# Side-chain replacements in a minibinder against a phosphopantetheinyl transferase

The target was a 4'-phosphopantetheinyl transferase family protein from Flavobacteriaceae, possibly a single domain of it. Enzymes of this family attach a coenzyme A-derived arm to carrier proteins.

Target sequence: MHTVYILYSTFPESLSSEIYNEYVQFLSEELKEKNKLYKRWEDQHSNLFGKLLLQLGYNKLGYKAYILNKIKYGDNLKPYLEEGIKFNISHSGEYVLCCLSETVKLGIDIEEIKDIGFKDFKQVMNEEQWKNISDAPNPLKQFFTYWVIKESVVKADGRGFSLSLPEIHIFDEKAICKEKTWYLQEIHLAENYKTYVATNVEKVNVELINIDFYNDAEKRNILKKLEKSLDHLKQ

The site included an aromatic patch (F121, F143, W147) beside acidic E111 and E151, a loop running from F161 to S164, and a lysine- and arginine-rich region around K34, R40 and K51. The 75-residue binder faced it mainly with its first helix and an aspartate-rich tail.

Starting binder: MKKKLSRVQVKIYFRLFLQIKYLGVKDETLSPSIFPASEVTPDPSLSVKENFEQFLKKLKKHGFDFDFDFDFDSV

In silico complex, binder last:
């Protein structure tokens, strides 16, 4: 049985600087420096929480090591870990997600559904897809469904530069791109968001886990788990 | 007069930008709505991140604005 863990969090407001600094201390020195450069609190929080979800997810898989100093970037700059696990991070609006698997290639994408003038972007879709969007009961929602699916597939595939969005063909619960099949699962988080995960394996068990960085009782447990990982590094 | 772009709009424009160079999509995919055709070509000698940074500069040069920093680790 293949399992995909999806850890997610919301960040509806800025943390106090004291609480923010408690969490930020668990980033590697390189990641701390990058986090400091973000100008908006939303970008700071989504960046920080995405990395912490990765570490917590890694520990959830049964591994004790600290891994935030081991993140590498490929030719398309998709972050990865050399030692076995697959992960992917996405955020939109007030949500941040990290999906992880020991064995399954995966990509995840989330988007807040907004009026973005989607008719300007018909080149993202092939003719059949555009017709389906135009004819849908809610064309905006259908546009975002296809967009999120395409993004999840692109991120799962990892070849960013060479993928034609209109050539990603979507059939119910799968997508085909350059003769590769990707299996799709919608993740239902909130009515005004669209979320999909794409995997290279058809039947996966998805375990969806909320991490609440804002709840005082949970914060204590989160910090304790992160401290254990960091102590393991220092041994 | 600057037009505000959302994060998702910038992401879509960047994907379309990349398709021009690598997929044989007609150069006009972006030009009529964003900038002249001469400025829509990604640089294959640069990384994805470097191309994205140049793309963001081109957007600002052509009167588009956005008030967010992009988290490349989530793209």
């Amino acid at each position: 049985m293949h399992t995909v863990y999806i850890l997610y969090s919301t960040f509806p407001e800025s943390l106090s600087s004291e609480i923010y600094n408690e969490y930020v201390q668990f980033l590697s020195e390189e990641l701390k420096e990058k986090n400091k450069l973000y100008k908006r609190w939303e970008d700071q929080h989504s960046n920080l929480f995405g990395k912490l979800l990765l570490q917590l997810g890694y520990n959830k898989l049964g591994y004790k090591a600290y891994i935030l100093n081991k993140i590498k970037y490929g030719d398309n700059l998709k972050p990865y870990l050399e030692e076995g696990i697959k992960f992917n991070i996405s955020h939109s609006g007030e949500y941040v997600l990290c999906c992880l698997s020991e064995t399954v290639k995966l990509g995840i994408d989330i988007e807040e559904i907004k009026d973005i003038g989607f008719k300007d972007f018909k080149q993202v879709m092939n003719e059949e897809q555009w017709k389906n969007i135009s004819d849908a009961p809610n064309p905006l929602k259908q546009f975002f469904t296809y967009w999120v699916i395409k993004e999840s597939v692109v991120k799962a595939d990892g070849r960013g530069f060479s993928l034609s969005l209109p050539e990603i063909h979507i059939f119910d619960e799968k997508a085909i791109c350059k003769e590769k099949t990707w299996y799709l699962q919608e993740i239902h988080l909130a009515e005004n968001y669209k979320t999909y995960v794409a995997t290279n394996v058809e039947k996966v068990n998805v375990e969806l886990i909320n991490i609440d960085f804002y709840n005082d009782a949970e914060k204590r447990n989160i910090l304790k788990k992160l401290e254990k990982s960091l102590d393991h590094l220092k041994q | 007069m600057k037009k505000k772009l959302s994060r998702v709009q910038v992401k879509i424009y960047f994907r379309l930008f990349l398709q021009i160079k690598y997929l044989g999509v007609k150069d006009e995919t972006l030009s009529p709505s964003i900038f002249p055709a001469s400025e829509v070509t990604p640089d294959p000698s640069l990384s994805v991140k470097e191309n994205f940074e140049q793309f963001l500069k081109k957007l600002k040069k052509h009167g588009f604005d956005f008030d967010f920093d992009f988290d490349f680790d989530s793209v």

All structures and binding outcomes here were computed, and none was measured. Each variant was compared with the parent sequence, the best design up to that point. Replacements always refer to the binder.

## Q9A/F70V

Binder Q9 lay against target I116 and F121 and hydrogen-bonded to the I116 backbone, while F70 grazed target Y38. Predicted affinity held steady, and the parent sequence stayed. A9 only brushed F121 and V70 had no lasting contact, suggesting that the glutamine's hydrogen bond was dispensable here.

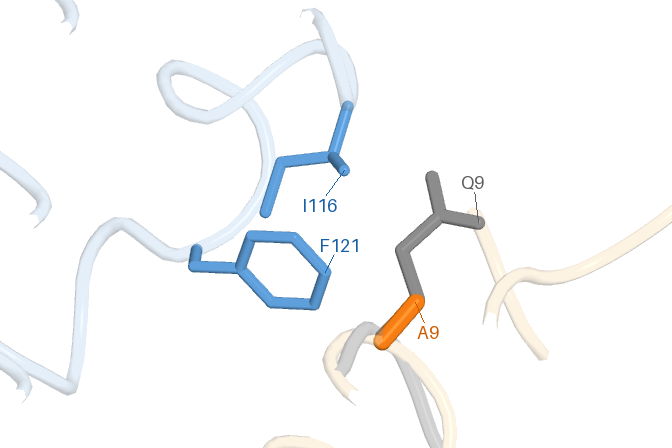
Q9A beside target I116 and F121, with the old side chain gray, the new one orange and target residues blue. Only one of the repeated predictions is pictured each time, with dashes for its possible hydrogen bonds; the description keeps to bonds found in a majority of the models.

## T29S/D73E

Binder T29 touched target Q123, and D73 formed a salt bridge with target K51 and a hydrogen bond with target Y73. The variant ranked level with its parent and was set aside. The longer E73 also reached target K34, but binder D67 lost its salt bridge to target R40, so gains and losses may have cancelled.

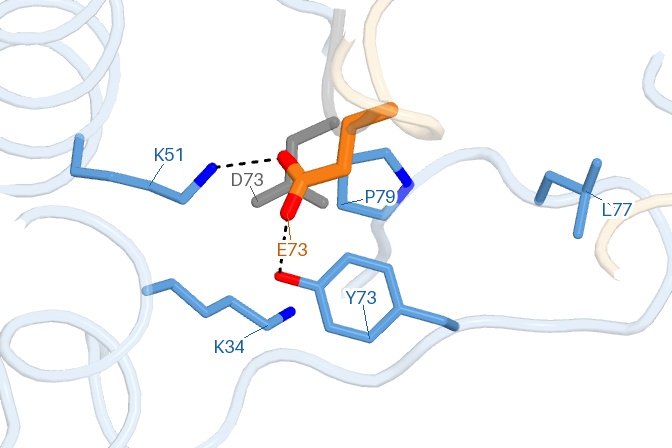
D73E among target K34, K51, Y73, L77 and P79.

## K11R/K21L/L23I

Binder K11 paired with target D109 and E111, K21 had no steady partner, and L23 rested on target S162 and S164. Computed binding went up, making this the new parent sequence. R11 held on to E111, L21 stayed off the target, and I23 added target L163. A closer fit to that loop may have helped, as might leucine's taste for helices, but no replacement was tested alone.

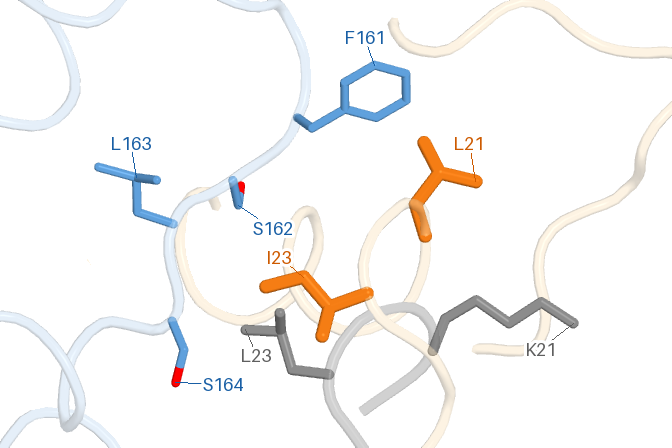
L23I and K21L, shown with target F161, S162, L163 and S164.

## L16E/Y22L/I23A

Binder L16 touched target Q123, Y22 leaned on F161, and I23 covered S162 to S164. Predicted affinity fell, and the variant was dropped. E16 gained hydrogen bonds to the target backbone and L22 still met F161, but A23 lost the loop. Less nonpolar cover, or the cost of stripping water from a glutamate, could explain the decline.

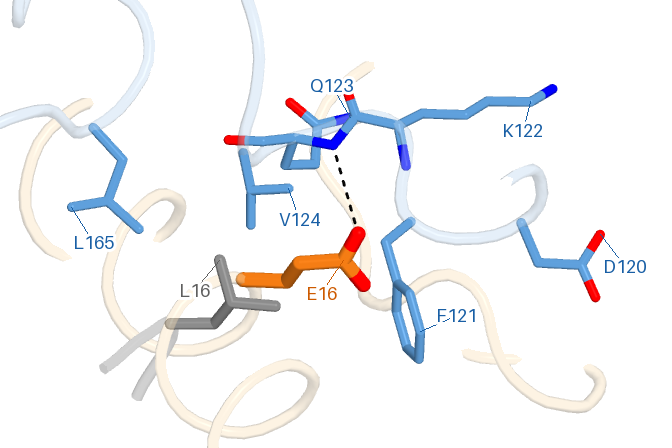
L16E near target F121, K122, Q123 and V124.

## P42K/D73E

Binder P42 had no stable contact, and D73 engaged target K51 and Y73. This variant was superior by the score and became the parent sequence. E73 bridged target K34 and K51 and touched P79, while K42 stayed clear of the target. Glutamate's extra methylene suits a gap between lysines, yet D73E had brought no gain alongside T29S, so P42K or the changed background may also have mattered.

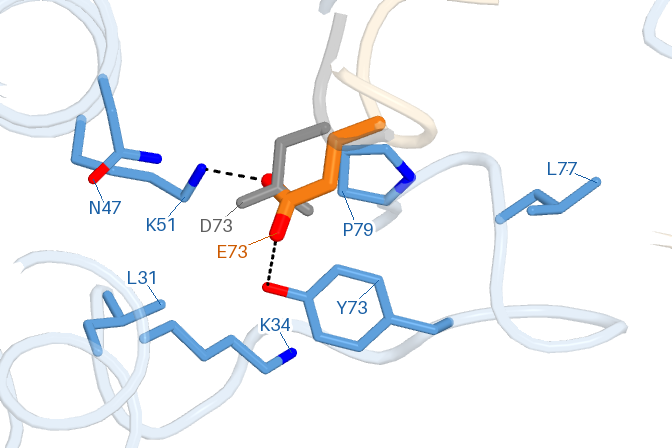
D73E with target K34, K51, Y73 and P79.

## R11Y/V48H/D67Y

Binder R11 and D67 formed salt bridges with target E111 and R40 respectively, and V48 touched target F161. Computed binding went down sharply, so the parent stood. Y11 moved onto target W147 and E151, H48 bonded to the D75 backbone, and Y67 lay along K39 and R40. These contacts apparently could not make up for the lost charge pairs.

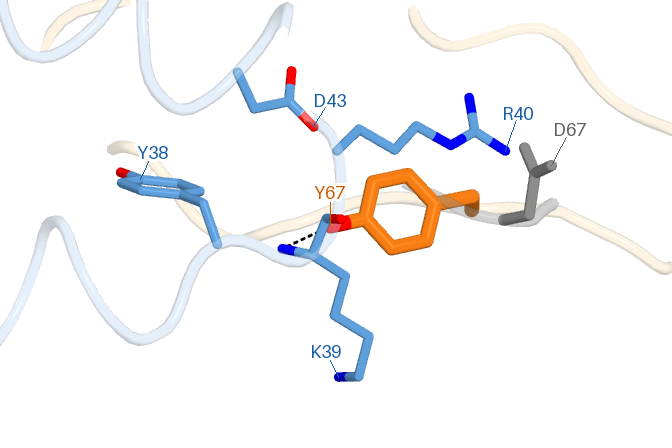
D67Y beside target Y38, K39, R40 and D43.

## V8I/Q9W/S74D

Binder V8 nestled among target E111, I116 and W147, Q9 bonded to I116, and the S74 backbone bonded to target K155. The variant ranked far worse and was discarded. I8 additionally reached target F144, W9 kept only F121, and D74 touched H91. Since alanine had been tolerated at position 9, crowding seemed likelier than the missing hydrogen bond, though the added charge at 74 was also a suspect.

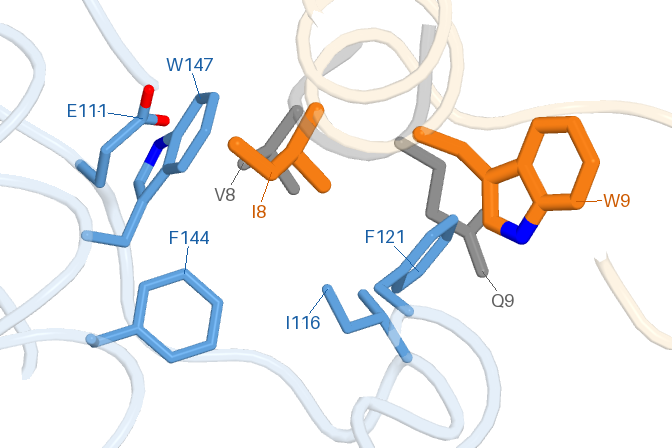
V8I and Q9W with target E111, I116, F121, F144 and W147.

## Q9S/V48Y/D71S

Binder Q9 contacted target I116 and F121, V48 met F161, and D71 hydrogen-bonded to H91. Predicted affinity plunged, and nothing was carried forward. The complex could not be placed reliably, leaving no new contacts to interpret. Given the Q9A result, bulk at 48 or the lost aspartate was the more plausible cause.

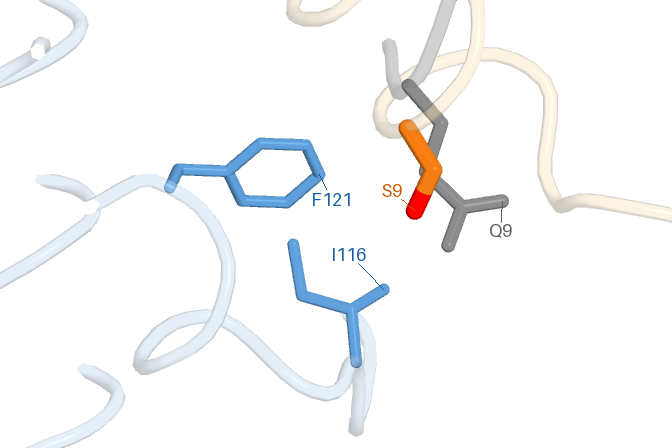
Q9S with target I116 and F121.

## K4Q/D27L

Neither binder K4 nor D27 touched the target consistently. Computed binding was essentially unchanged, and the parent remained. Q4 stayed free, while L27 settled against target Q123, a contact that seemed to be worth little here.

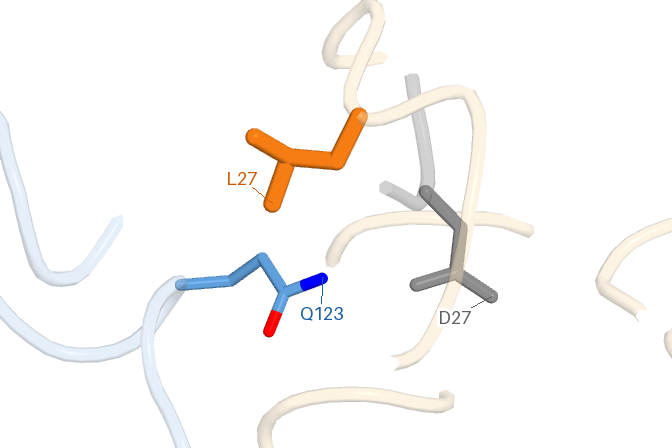
D27L near target Q123, with the old binder laid onto the new pose.

## R11K/R15N/D69Y

Binder R11 paired with target E111. R15 stretched across target W147, V154 and L165 to pair with E151, and D69 bonded to the target K39 backbone. The variant was greatly inferior by the score and was rejected. K11 still made salt bridges, but N15 offered E151 only a hydrogen bond and Y69 touched just Y38. Lysine had served at 11 in the starting design, which cast more suspicion on the other replacements. Asparagine lacks both arginine's charge and its long nonpolar stem.

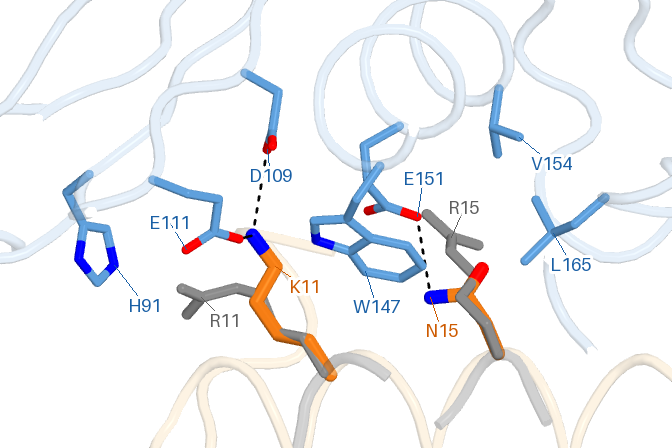
R15N and R11K among target D109, E111, W147, E151, V154 and L165.

## L18P/D71N/E73D

Binder L18 touched target F161, D71 bonded to H91, and E73 bridged K34 and K51. Predicted affinity fell steeply, leaving the parent in place. P18 still met F161 and N71 bonded to target Y38, but D73 lost the lysines. Proline cannot donate a backbone hydrogen bond, so it may also have strained the first helix.

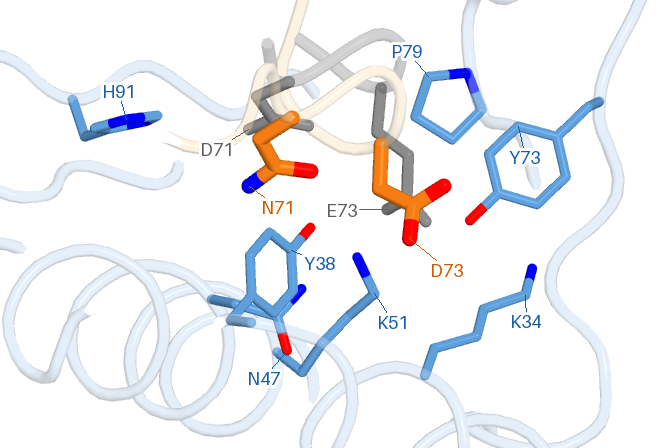
E73D and D71N with target K34, Y38, K51, Y73 and H91.

## V8E/I23A/F68M

Binder V8 sat against target E111, I116 and W147, I23 lay along F161 to L163, and F68 skimmed the R40 region. Computed binding dropped heavily, and the variant was not kept. E8 abandoned valine's partners for target K114, ending up near the like-charged E112. A23 retained only S162, and M68 remained marginal. Losing nonpolar contact at both ends of the helix probably outweighed the new salt bridge.

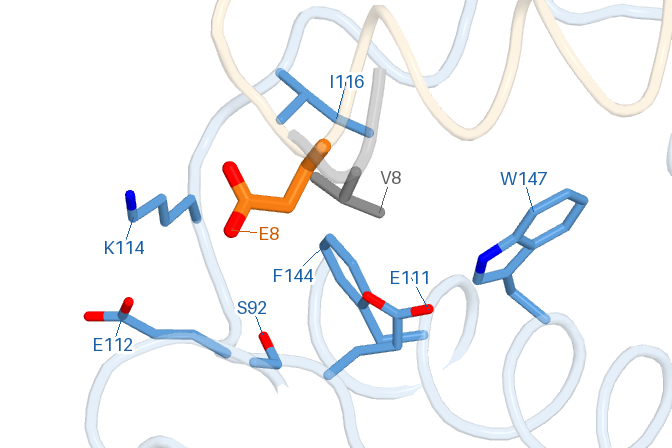
V8E near target E111, E112, K114, I116 and W147.

## F14R/Q19K/E73D

Binder F14 rested on target F161, Q19 bonded to the backbone of Q123 and L165, and E73 paired with K34 and K51. This variant ranked much worse, so the parent continued. R14 left F161, K19 traded the backbone bonds for one to target S164, and D73 lost its salt bridges. Any of these could have hurt, especially with every replacement weakening an existing contact.

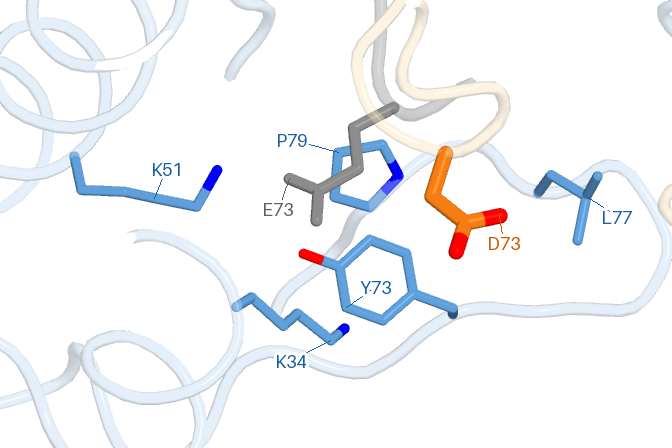
E73D with target K34, K51, Y73, L77 and P79.

## R7N/V8N/Q19F

Binder R7 paired with target D43, V8 occupied its niche by I116, and Q19 bonded to the target backbone. Predicted affinity fell a long way, and the variant was dropped. N7 lost contact, N8 turned to the target E112 backbone, and F19 merely leaned on S164. The likely problem was mismatched chemistry, with a polar group facing a greasy patch and a ring unable to replace an amide's hydrogen bonds.

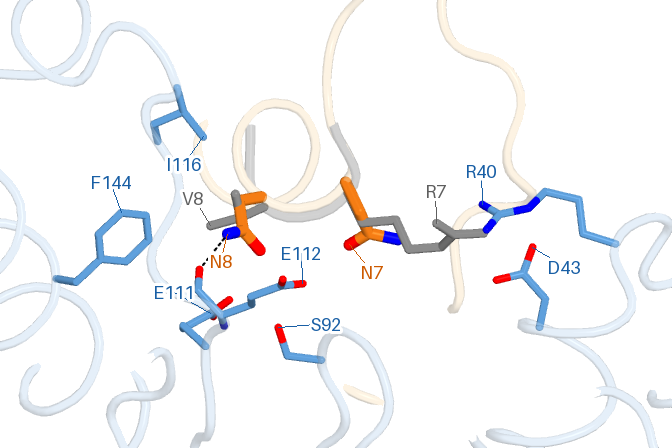
V8N and R7N with target R40, D43, E111, E112 and I116.

## I12V/F72V/E73Q

Binder I12 fitted against target F121, F143 and W147, F72 touched L77, and E73 bridged the lysines. The variant was inferior by the score and was passed over. V12 no longer reached F143, V72 kept L77, and neutral Q73 only rested on target Y73. Both the looser aromatic fit and the missing charge may have contributed.

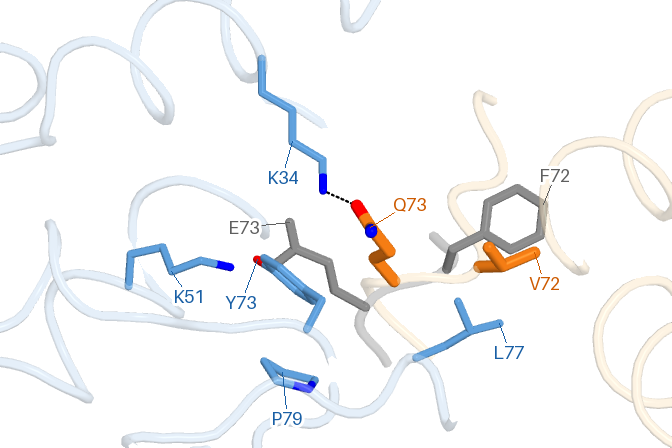
E73Q and F72V with target K34, K51, Y73, L77 and P79.

## Y13L/N51S

Binder Y13 lay on target F121, and N51 had no steady partner. The ranking hardly moved, and the parent was retained. L13 also touched F121 while S51 stayed off the target, suggesting that position 13 did not require a ring.

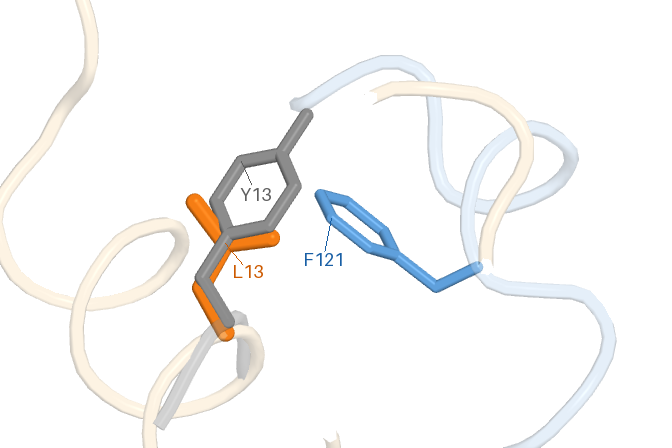
Y13L beside target F121.

## D27L/N51S/D65E

Binder D27, N51 and D65 all lacked lasting target contacts. Predicted affinity rose, and this became the parent sequence. Of the new residues only L27 touched the target, at Q123, while binder Y22 regained target F161 and binder I34 met target D120. D27L and N51S had each appeared in neutral variants, so D65E or the combination may have been responsible. The contacts did not settle it.

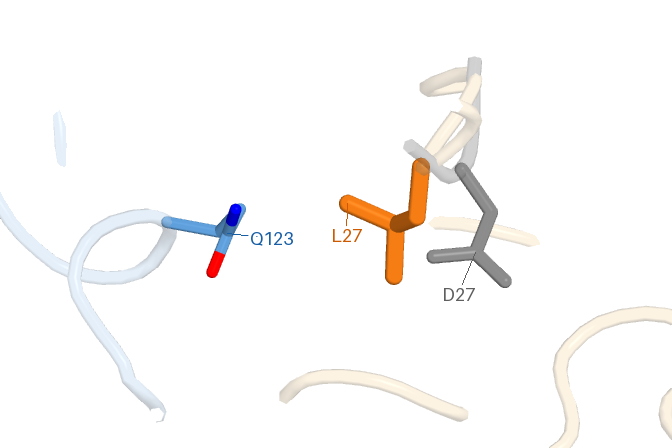
D27L beside target Q123.

## K3N/V8W/L30N

Binder K3 grazed target D120, V8 touched E111 and I116, and L30 rested on Q123. Computed binding went down markedly, and the parent stood. W8 spread across target F121, F143, F144 and W147, but binder Q9 lost its contacts, and N3 and N30 had none. The large ring may have displaced neighboring residues, although the loss at 30 could share the blame.

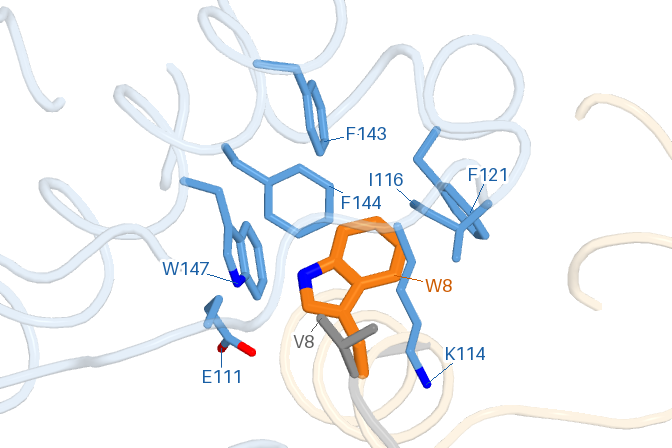
V8W among target E111, I116, F121, F143, F144 and W147.

## The resulting design

The best design carried K11R/K21L/L23I/D27L/P42K/N51S/D65E/D73E. It ranked far better than the start, with a confidently predicted interface.

Final binder: MKKKLSRVQVRIYFRLFLQILYIGVKLETLSPSIFPASEVTKDPSLSVKESFEQFLKKLKKHGFEFDFDFDFESV

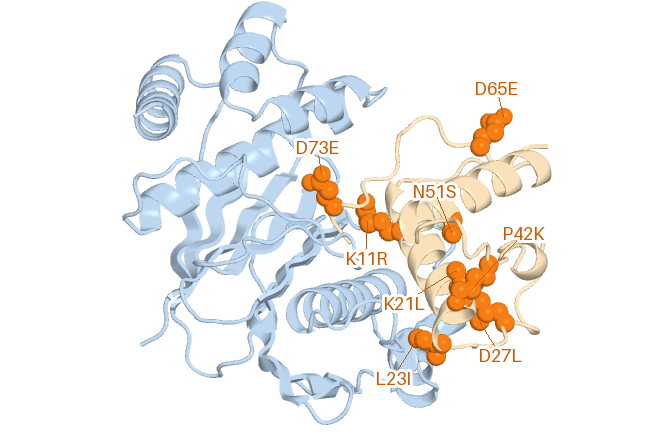
The whole final complex, with the target pale blue, the binder pale orange and side chains that differ from the start as orange spheres.

## What the target wants from a binder

Because replacements came in groups, these preferences are inferences. The predictions favored a first helix with compact nonpolar side chains: valine at 8 against target I116, and isoleucine at 12 in the aromatic patch. Along the same helix they favored positive charges at 7, 11 and 15, facing target D43, E111 and E151, and glutamine at 19 to bond with the L165 backbone. Binder L18, Y22, I23 and V48 covered the target's F161 loop, while positions 9 and 13 accepted alanine and leucine respectively.

In the tail, the predictions favored aspartates at 67, 69 and 71, facing target R40, K39 and H91, and glutamate at 73 within reach of target K51. They argued against larger or polar residues at 8, alanine at 23, proline within the helix, bulky rings at 48, and giving up a salt bridge for extra surface contact.